# Designing an antibody Fv against a Methylobacterium toxin-antitoxin repressor

Target, the cytotoxic translational repressor of a Methylobacterium toxin-antitoxin stability system: MNKTLIFAVGPGRAFWKLPLEVQESLTQKLYQYGLTGIGDVKRLTGFNRLRLRDGEYRIVFEESATSLTVVTVAHRREVYR

Starting Fv, with heavy (H:) and light (L:) chains each numbered sequentially: VH: EVQLVESGGGLVQPGGSLRLSCAASGFTISSYIMSWVRQAPGKGLEWVATISRILGFSYYLDSVKGRFTISRDSSKNTLYLQMNSLRAEDTAVYYCAPLGNSSFGYWGQGTLVTVSS VL: DIQMTQSPSSLSASVGDRVTITCKASQNVFSNLAWYQQKPGKAPKTLIYLASKLQTGVPSRFSGSGSGTDFTLTISSLQPEDFATYFCLQFNLFESTFGQGTKVEIK

This is the structural model for those sequences.
């Protein structure tokens, strides 16, 4: 069963402004992580906050049994919250 | 003139296979996120599969995963749906269309797939 | 999975009536929503994309509004050719989901 991809309102808007190739690559990596648990994922400070890497980009998300909730996306030189 | 023409439908027994084609003219098929959508007789629309625009990743309705494969051939400007292990519930008219956030809103006319003993 | 719920499932209306159809998404889809019209025996036709943008060639009596989870399709003055079934679609590259449809019939 695939996990549902959810975008938080404010931070989620940054995702949709990314170049289309980056959107596709990040989406695919989140899809595979939700399906298999496999990916370049690291736990950040705070409960349920995870970071997935894709080249110069990092996607921060929360994971539940049924969903992955995108909290923000950042370039490698940006400060994580 | 923009046109999408689906073909390859027909009558097939359960467990059989069909390959649907969607020939595009008047635009380049790889410039859009292309999808297959089906409609069972008397029912609503159901999304089946999508191929992404730039990197060509594919995504499927859960009930068809492992049985159906979406693909495209840019040299023929054609979208495909390979359907294997067909079941009675796959009986529908199949449309190809560029779904979502595109100002390009053309749909094909559909091709009927009937899965029956 | 994202669920799309349309209301009402059907309605009866007269030519000239103002018709509103709603679509609710189970999660925030931003403005990634489209509206389609389908007449019996015909392929669907795109009416609205990006929640509120009118597709080329669609009469201005059609309009779309909303963002996030709540969306509305409005026909300001129903015409004879508007009796059809209407579907919303959320588009997510990960998956796409149609609403169940709203049938608009002659009263």
């Amino acid at each position: 069963m695939n996990k549902t991809l959810i975008f938080a309102v404010g931070p989620g808007r940054a995702f949709w402004k990314l170049p289309l190739e980056v959107q596709e690559s990040l989406t695919q990596k989140l899809y595979q992580y939700g399906l298999t648990g496999i990916g370049d994922v690291k736990r950040l400070t705070g409960f349920n906050r995870l970071r997935l890497r894709d080249g110069e980009y990092r996607i921060v998300f929360e994971e539940s049994a049924t969903s992955l909730t995108v909290v923000t996306v950042a370039h490698r030189r940006e400060v994580y919250r | 003139e923009v046109q999408l023409v689906e073909s390859g439908g027909g009558l097939v027994q359960p467990g059989g296979s069909l390959r649907l084609s969607c020939a595009a003219s008047g635009f380049t098929i790889s410039s859009y996120i292309m999808s297959w959508v089906r409609q069972a007789p008397g029912k609503g629309l159901e999304w089946v599969a999508t191929i992404s625009r730039i990197l060509g990743f594919s995504y499927y309705l859960d009930s068809v995963k492992g049985r159906f494969t979406i693909s495209r051939d840019s040299s023929k400007n054609t979208l495909y749906l390979q359907m294997n292990s067909l079941r009675a519930e796959d009986t529908a008219v199949y449309y190809c269309a560029p779904l979502g956030n595109s100002s390009f809103g053309y749909w094909g006319q559909g091709t009927l797939v009937t899965v029956s003993s | 999975d994202i669920q799309m719920t349309q209301s009402p499932s059907s309605l009866s209306a007269s030519v000239g009536d103002r018709v509103t159809i709603t679509c609710k998404a189970s999660q925030n889809v931003f403005s990634n929503l489209a509206w389609y019209q389908q007449k019996p025996g015909k392929a669907p036709k795109t009416l609205i994309y990006l929640a509120s943008k009118l597709q080329t060639g669609v009469p201005s009596r059609f309009s779309g509004s909303g963002s996030g989870t709540d969306f509305t399709l409005t026909i300001s003055s129903l015409q004879p050719e508007d009796f059809a079934t209407y579907f919303c679609l959320q588009f997510n590259l990960f998956e796409s989901t149609f609403g169940q449809g709203t049938k608009v019939e002659i009263k």

All structures here are computed, and every effect on binding is a prediction drawn from them, not a measurement.

## The light-chain loops and CDR-H2

The starting design is the current lead. L:L93H replaces a CDR-L3 leucine that rests against T27 (unprefixed residues belong to the target). With it, the binder is predicted to grip the target far worse. No reliable pose emerges, perhaps because a polar ring cannot substitute for an aliphatic side chain here.

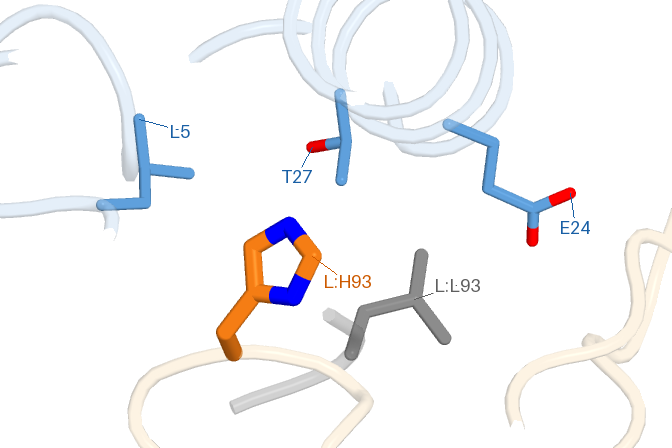
L:L93H overlaid on the earlier pose near L5, E24 and T27, with the old side chain gray, the new one orange and target residues blue. In every panel, a dashed line is a polar contact in that particular model; the text follows the consensus of the predictions, so the two can differ.

H:F57E/L:N32Q changes a phenylalanine lying against E24 and Q28 and an asparagine that grazes W16. Modelled binding moves sharply downward. The pose is uncertain, but a carboxylate beside E24 plausibly brings repulsion.

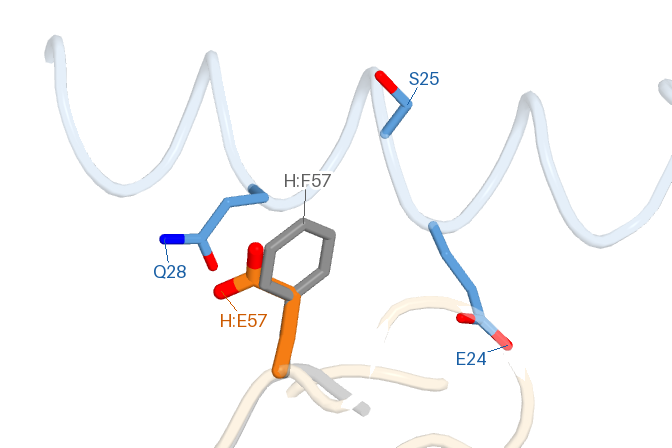
H:F57E overlaid on the earlier pose near E24, S25 and Q28.

L:Q27I alters a CDR-L1 glutamine that contacts I6. The predicted interaction is essentially unaffected, and the replacement is not kept. Isoleucine touches both T4 and I6, so extra contact with this strand need not pay.

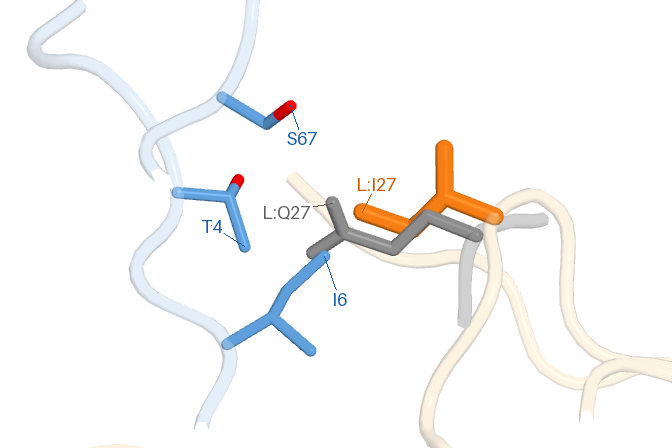
L:Q27I near T4, I6 and S67, with the old binder overlaid on the new pose.

H:G56F/L:Q27Y enlarges that same glutamine and a glycine that just reaches E24. Bearing both, the binder is expected to bind much less strongly. The model finds no dependable pose. Either ring might crowd the interface, or CDR-H2 may need glycine's backbone freedom.

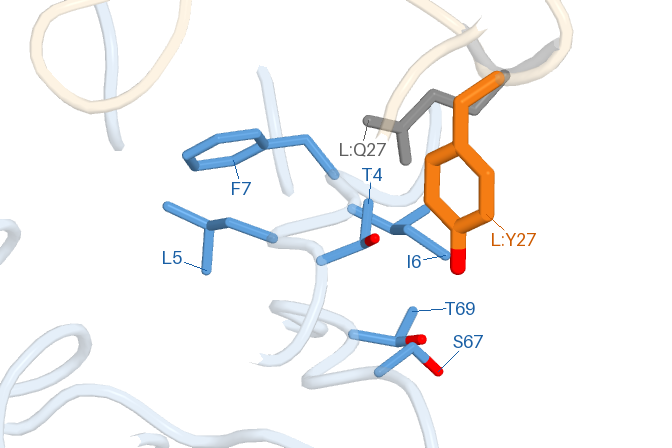
L:Q27Y overlaid on the earlier pose near T4, L5, I6 and F7.

## Around W16

H:N101R/L:S31D changes two residues with no steady target contact. In the model, the binder appears to bind more tightly, and this variant becomes the current lead. H:R101 in CDR-H3 lies against W16, as L:N32 now does, while L:D31 stays out of contact. Arginine's flat, charged tip suits a tryptophan ring, although the two replacements are not tested separately.

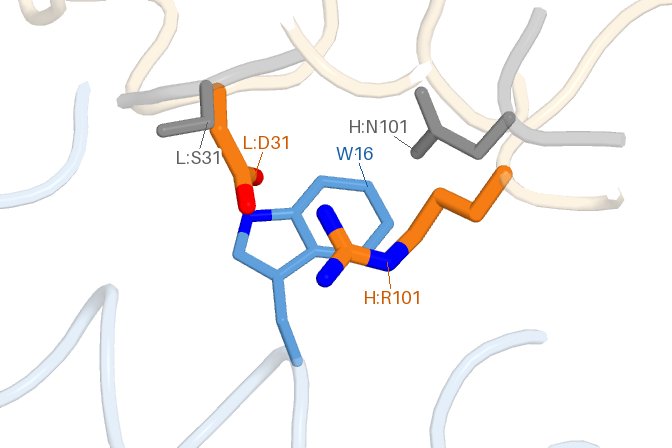
H:N101R/L:S31D, shown with W16.

H:F57Y/L:L93V alters the ring against E24 and Q28 and the leucine that now touches W16, Q23 and T27. Its predicted binding looks neither better nor worse, so the lead stands. Tyrosine keeps the ring's contacts, valine meets L5, F15, W16 and T27, and L:F94 reaches L30. Both sites seem to tolerate similar side chains.

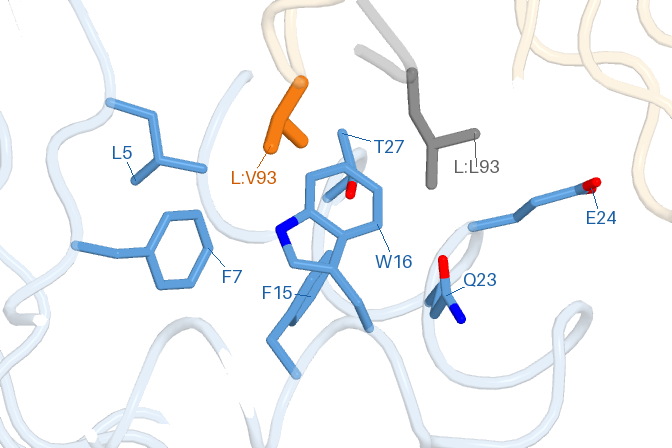
L:L93V among L5, F7, F15, W16, Q23 and T27.

## The E24 helix and its neighbours

H:I54L/H:L55R changes two residues whose backbones hydrogen-bond to E24. The isoleucine also rests on L20, E21 and E24, and the leucine on E21, E24 and S25. With this pair, the binder is predicted to grip worse. The backbone bonds survive, but H:L54 stops packing against E24 and H:R55 packs against nothing, suggesting a looser fit on the helix. Light-chain contacts also rearrange.

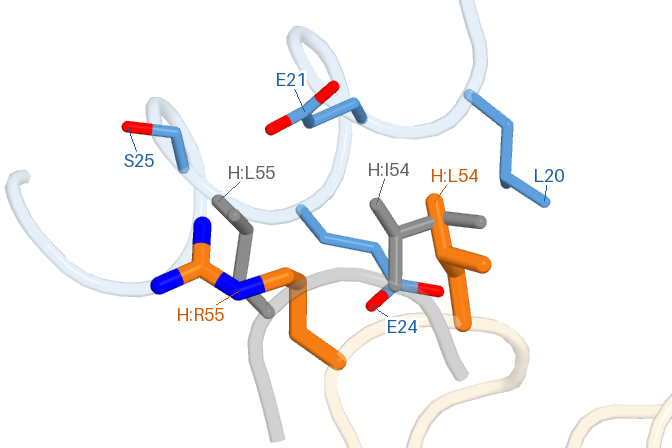
H:I54L/H:L55R beside L20, E21, E24 and S25.

H:S52D replaces a serine that sits against E24 and hydrogen-bonds to it. Computed binding falls steeply. No trustworthy pose remains, probably because a hydrogen-bond donor has become a negative charge facing another.

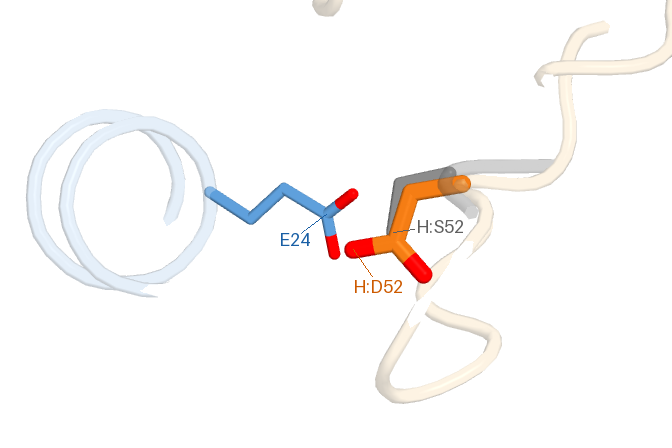
H:S52D overlaid on the earlier pose beside E24.

L:L93I reshapes the leucine touching W16, Q23 and T27. The modelled interaction is about the same, and leucine is retained. Isoleucine meets the same residues, suggesting that aliphatic character matters more than branching.

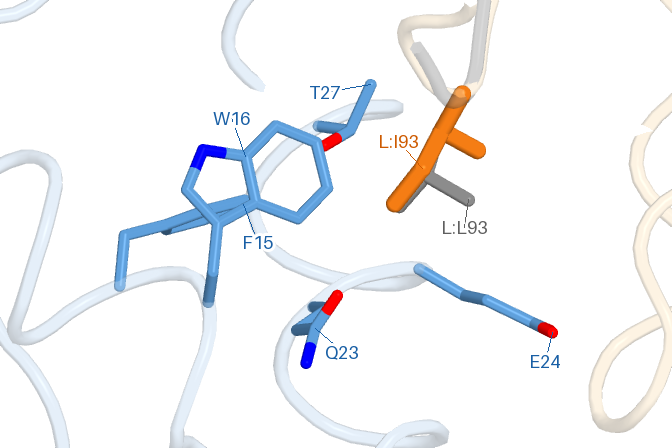
L:L93I near F15, W16, Q23, E24 and T27.

H:L55N/L:L93Q puts amides in place of two leucines, one against E21, E24 and S25, the other against W16, Q23 and T27. The binder is expected to bind far less strongly. Its placement becomes uncertain. Burying polar groups may be costly, as with histidine at L:93, but either replacement could be responsible.

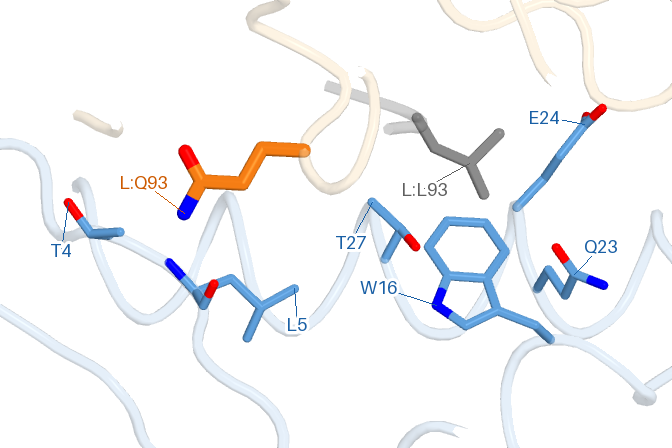
L:L93Q overlaid on the earlier pose near L5, W16, Q23 and T27.

H:L55T/H:F57L shrinks two side chains that together cover E21, E24, S25 and Q28. In the model, binding appears much looser. The pose shifts: threonine only brushes Q28, leucine keeps Q28 alone, and H:S52 and H:R53 lose their hydrogen bonds to E24. The larger side chains likely help hold that network in place.

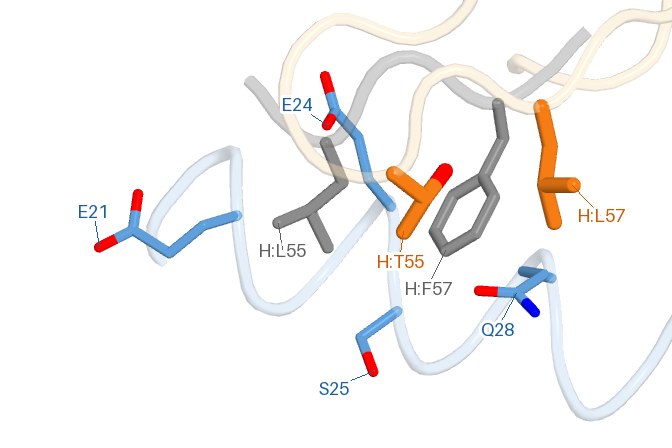
H:L55T/H:F57L beside E21, E24, S25 and Q28.

H:I54M/L:F30Y changes the isoleucine on L20, E21 and E24 and a CDR-L1 phenylalanine on F7, V9 and G12. This looks like a worse predicted binder than the current lead. Methionine preserves the isoleucine's contacts, whereas tyrosine touches A8 and V9, leaving F7 and G12. The hydroxyl may fit poorly, though methionine's flexibility could also cost something.

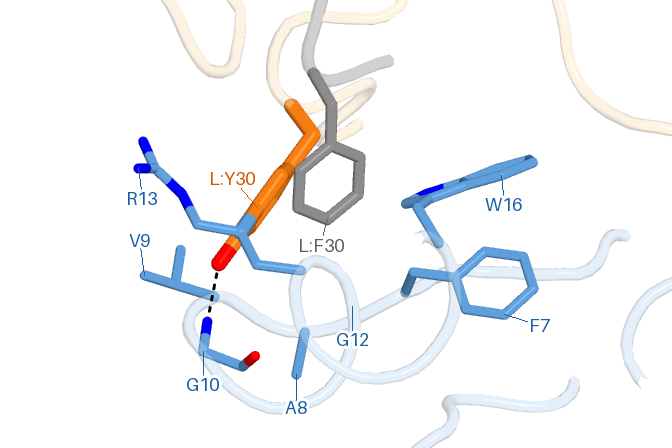
L:F30Y near F7, A8, V9, G12 and W16.

H:I54W/H:G56R adds bulk at that isoleucine and at the glycine skirting E24. The binder is predicted to grip far worse. No reliable pose is found. As with H:G56F, crowding or the loss of glycine may distort the loop.

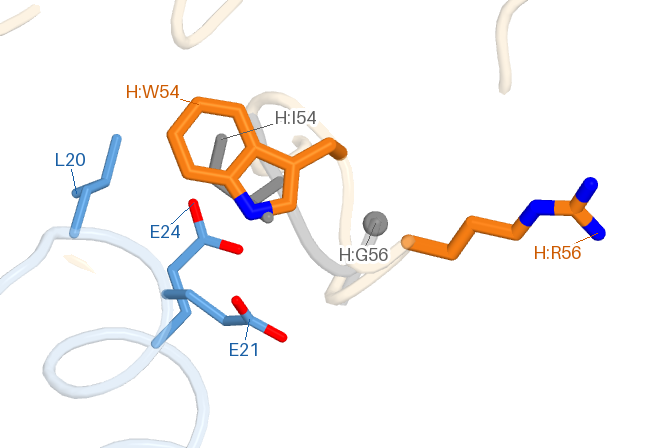
H:I54W/H:G56R overlaid on the earlier pose near L20, E21 and E24.

## The Y31 edge and the loops across the interface

L:E95R reverses the charge of a CDR-L3 residue with no steady target contact. Modelled binding moves upward, and the variant becomes the current lead. Arginine lies against N2 and Y31, and the L:L93 backbone gains a hydrogen bond to Y31. In exchange, H:K65 loses its bond to Y31, and L:F94 trades L5 and Y31 for E24. Arginine's reach and its ability to lie along an aromatic ring probably explain the gain.

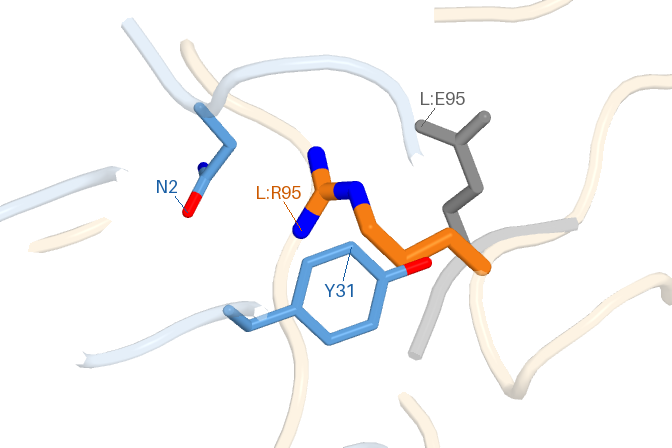
L:E95R beside N2 and Y31.

H:L55G/L:R95M removes the side chain on E21, E24 and S25 and replaces the arginine on N2 and Y31. The predicted interaction is strongly disfavoured. The pose shifts, glycine keeps only its backbone bond to E24, and methionine finds no lasting contact. New contacts elsewhere apparently cannot compensate.

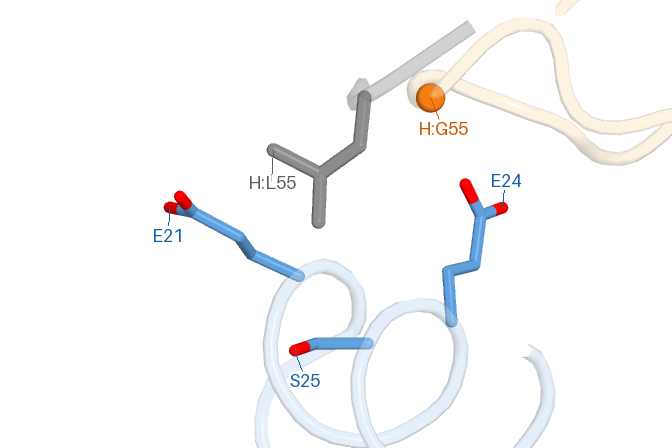
H:L55G beside E21, E24 and S25.

H:R101D/L:R95M replaces the arginine on W16 and the one on N2 and Y31. The binder is expected to bind much less strongly. Neither new residue holds a contact, L:N32 leaves W16, and L:L93 loses its contacts with L5 and F7. This fits a role for arginine against aromatic rings, without showing which loss matters more.

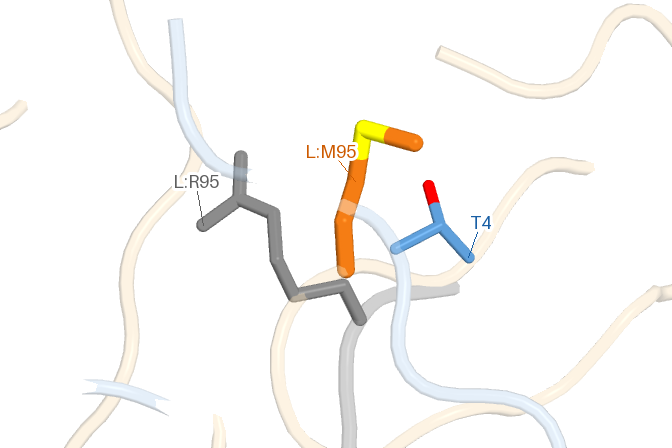
L:R95M with T4, the old binder overlaid on the new pose.

H:L55R/L:F91Y changes the leucine on E21, E24 and S25 and a phenylalanine with no steady contact. In the model, binding appears about as tight, and the lead is unchanged. Arginine packs against E21 and E24 and keeps the backbone bond, tyrosine stays clear of the target, and H:Y59 loses its bond to Q28. A long side chain thus seems acceptable at H:55, hinting that H:I54L contributed to the earlier loss, although the backgrounds differ.

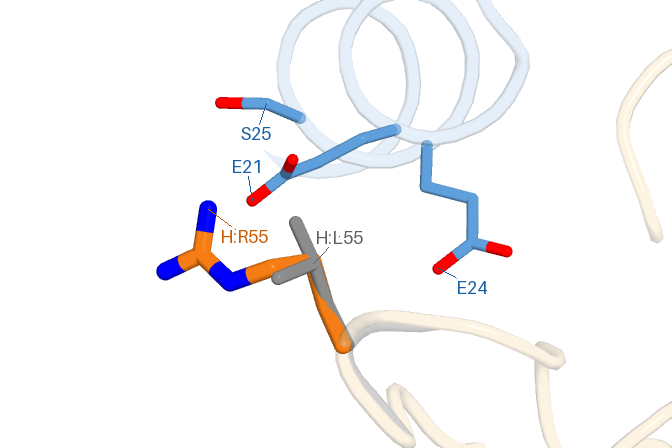
H:L55R beside E21, E24 and S25.

## What the target wants

The best design carries H:N101R/L:S31D/L:E95R. It is predicted to bind far better than the start, with moderate confidence in the modelled interface.

Final sequence: VH: EVQLVESGGGLVQPGGSLRLSCAASGFTISSYIMSWVRQAPGKGLEWVATISRILGFSYYLDSVKGRFTISRDSSKNTLYLQMNSLRAEDTAVYYCAPLGRSSFGYWGQGTLVTVSS VL: DIQMTQSPSSLSASVGDRVTITCKASQNVFDNLAWYQQKPGKAPKTLIYLASKLQTGVPSRFSGSGSGTDFTLTISSLQPEDFATYFCLQFNLFRSTFGQGTKVEIK

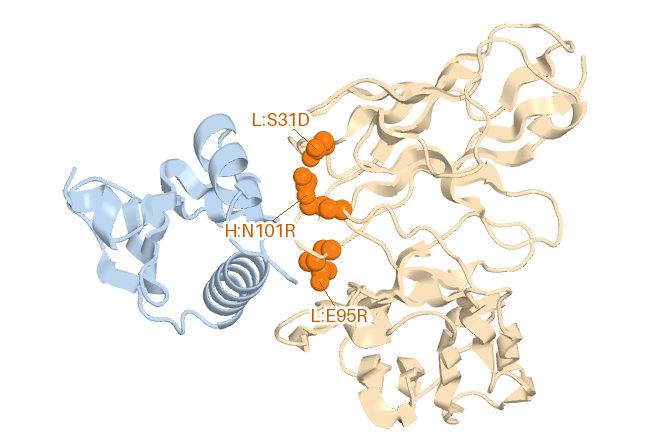
The final complex, with the target pale blue, the binder pale orange and side chains that differ from the start as orange spheres.

The predictions favour a CDR-H2 loop fitted closely around E24, with hydrogen bonds from H:S52 and the backbone of H:53 to H:55. They support keeping isoleucine at H:54, leucine or possibly arginine at H:55, glycine at H:56, and phenylalanine or tyrosine at H:57, though the evidence comes from paired replacements. H:Y59 extends this surface to Q28 and Y31.

Elsewhere, they favour arginine at L:95 against N2 and Y31, and probably at H:101 against W16. L:93 suits an aliphatic side chain in the patch formed by L5, F7, F15, W16 and T27, and phenylalanine remains the safer choice at L:30.

The clearest things to avoid are an acid beside E24 and histidine at L:93. Glutamine at L:93, short side chains at H:55 and bulk at H:56 also appear only in variants predicted to bind far more weakly.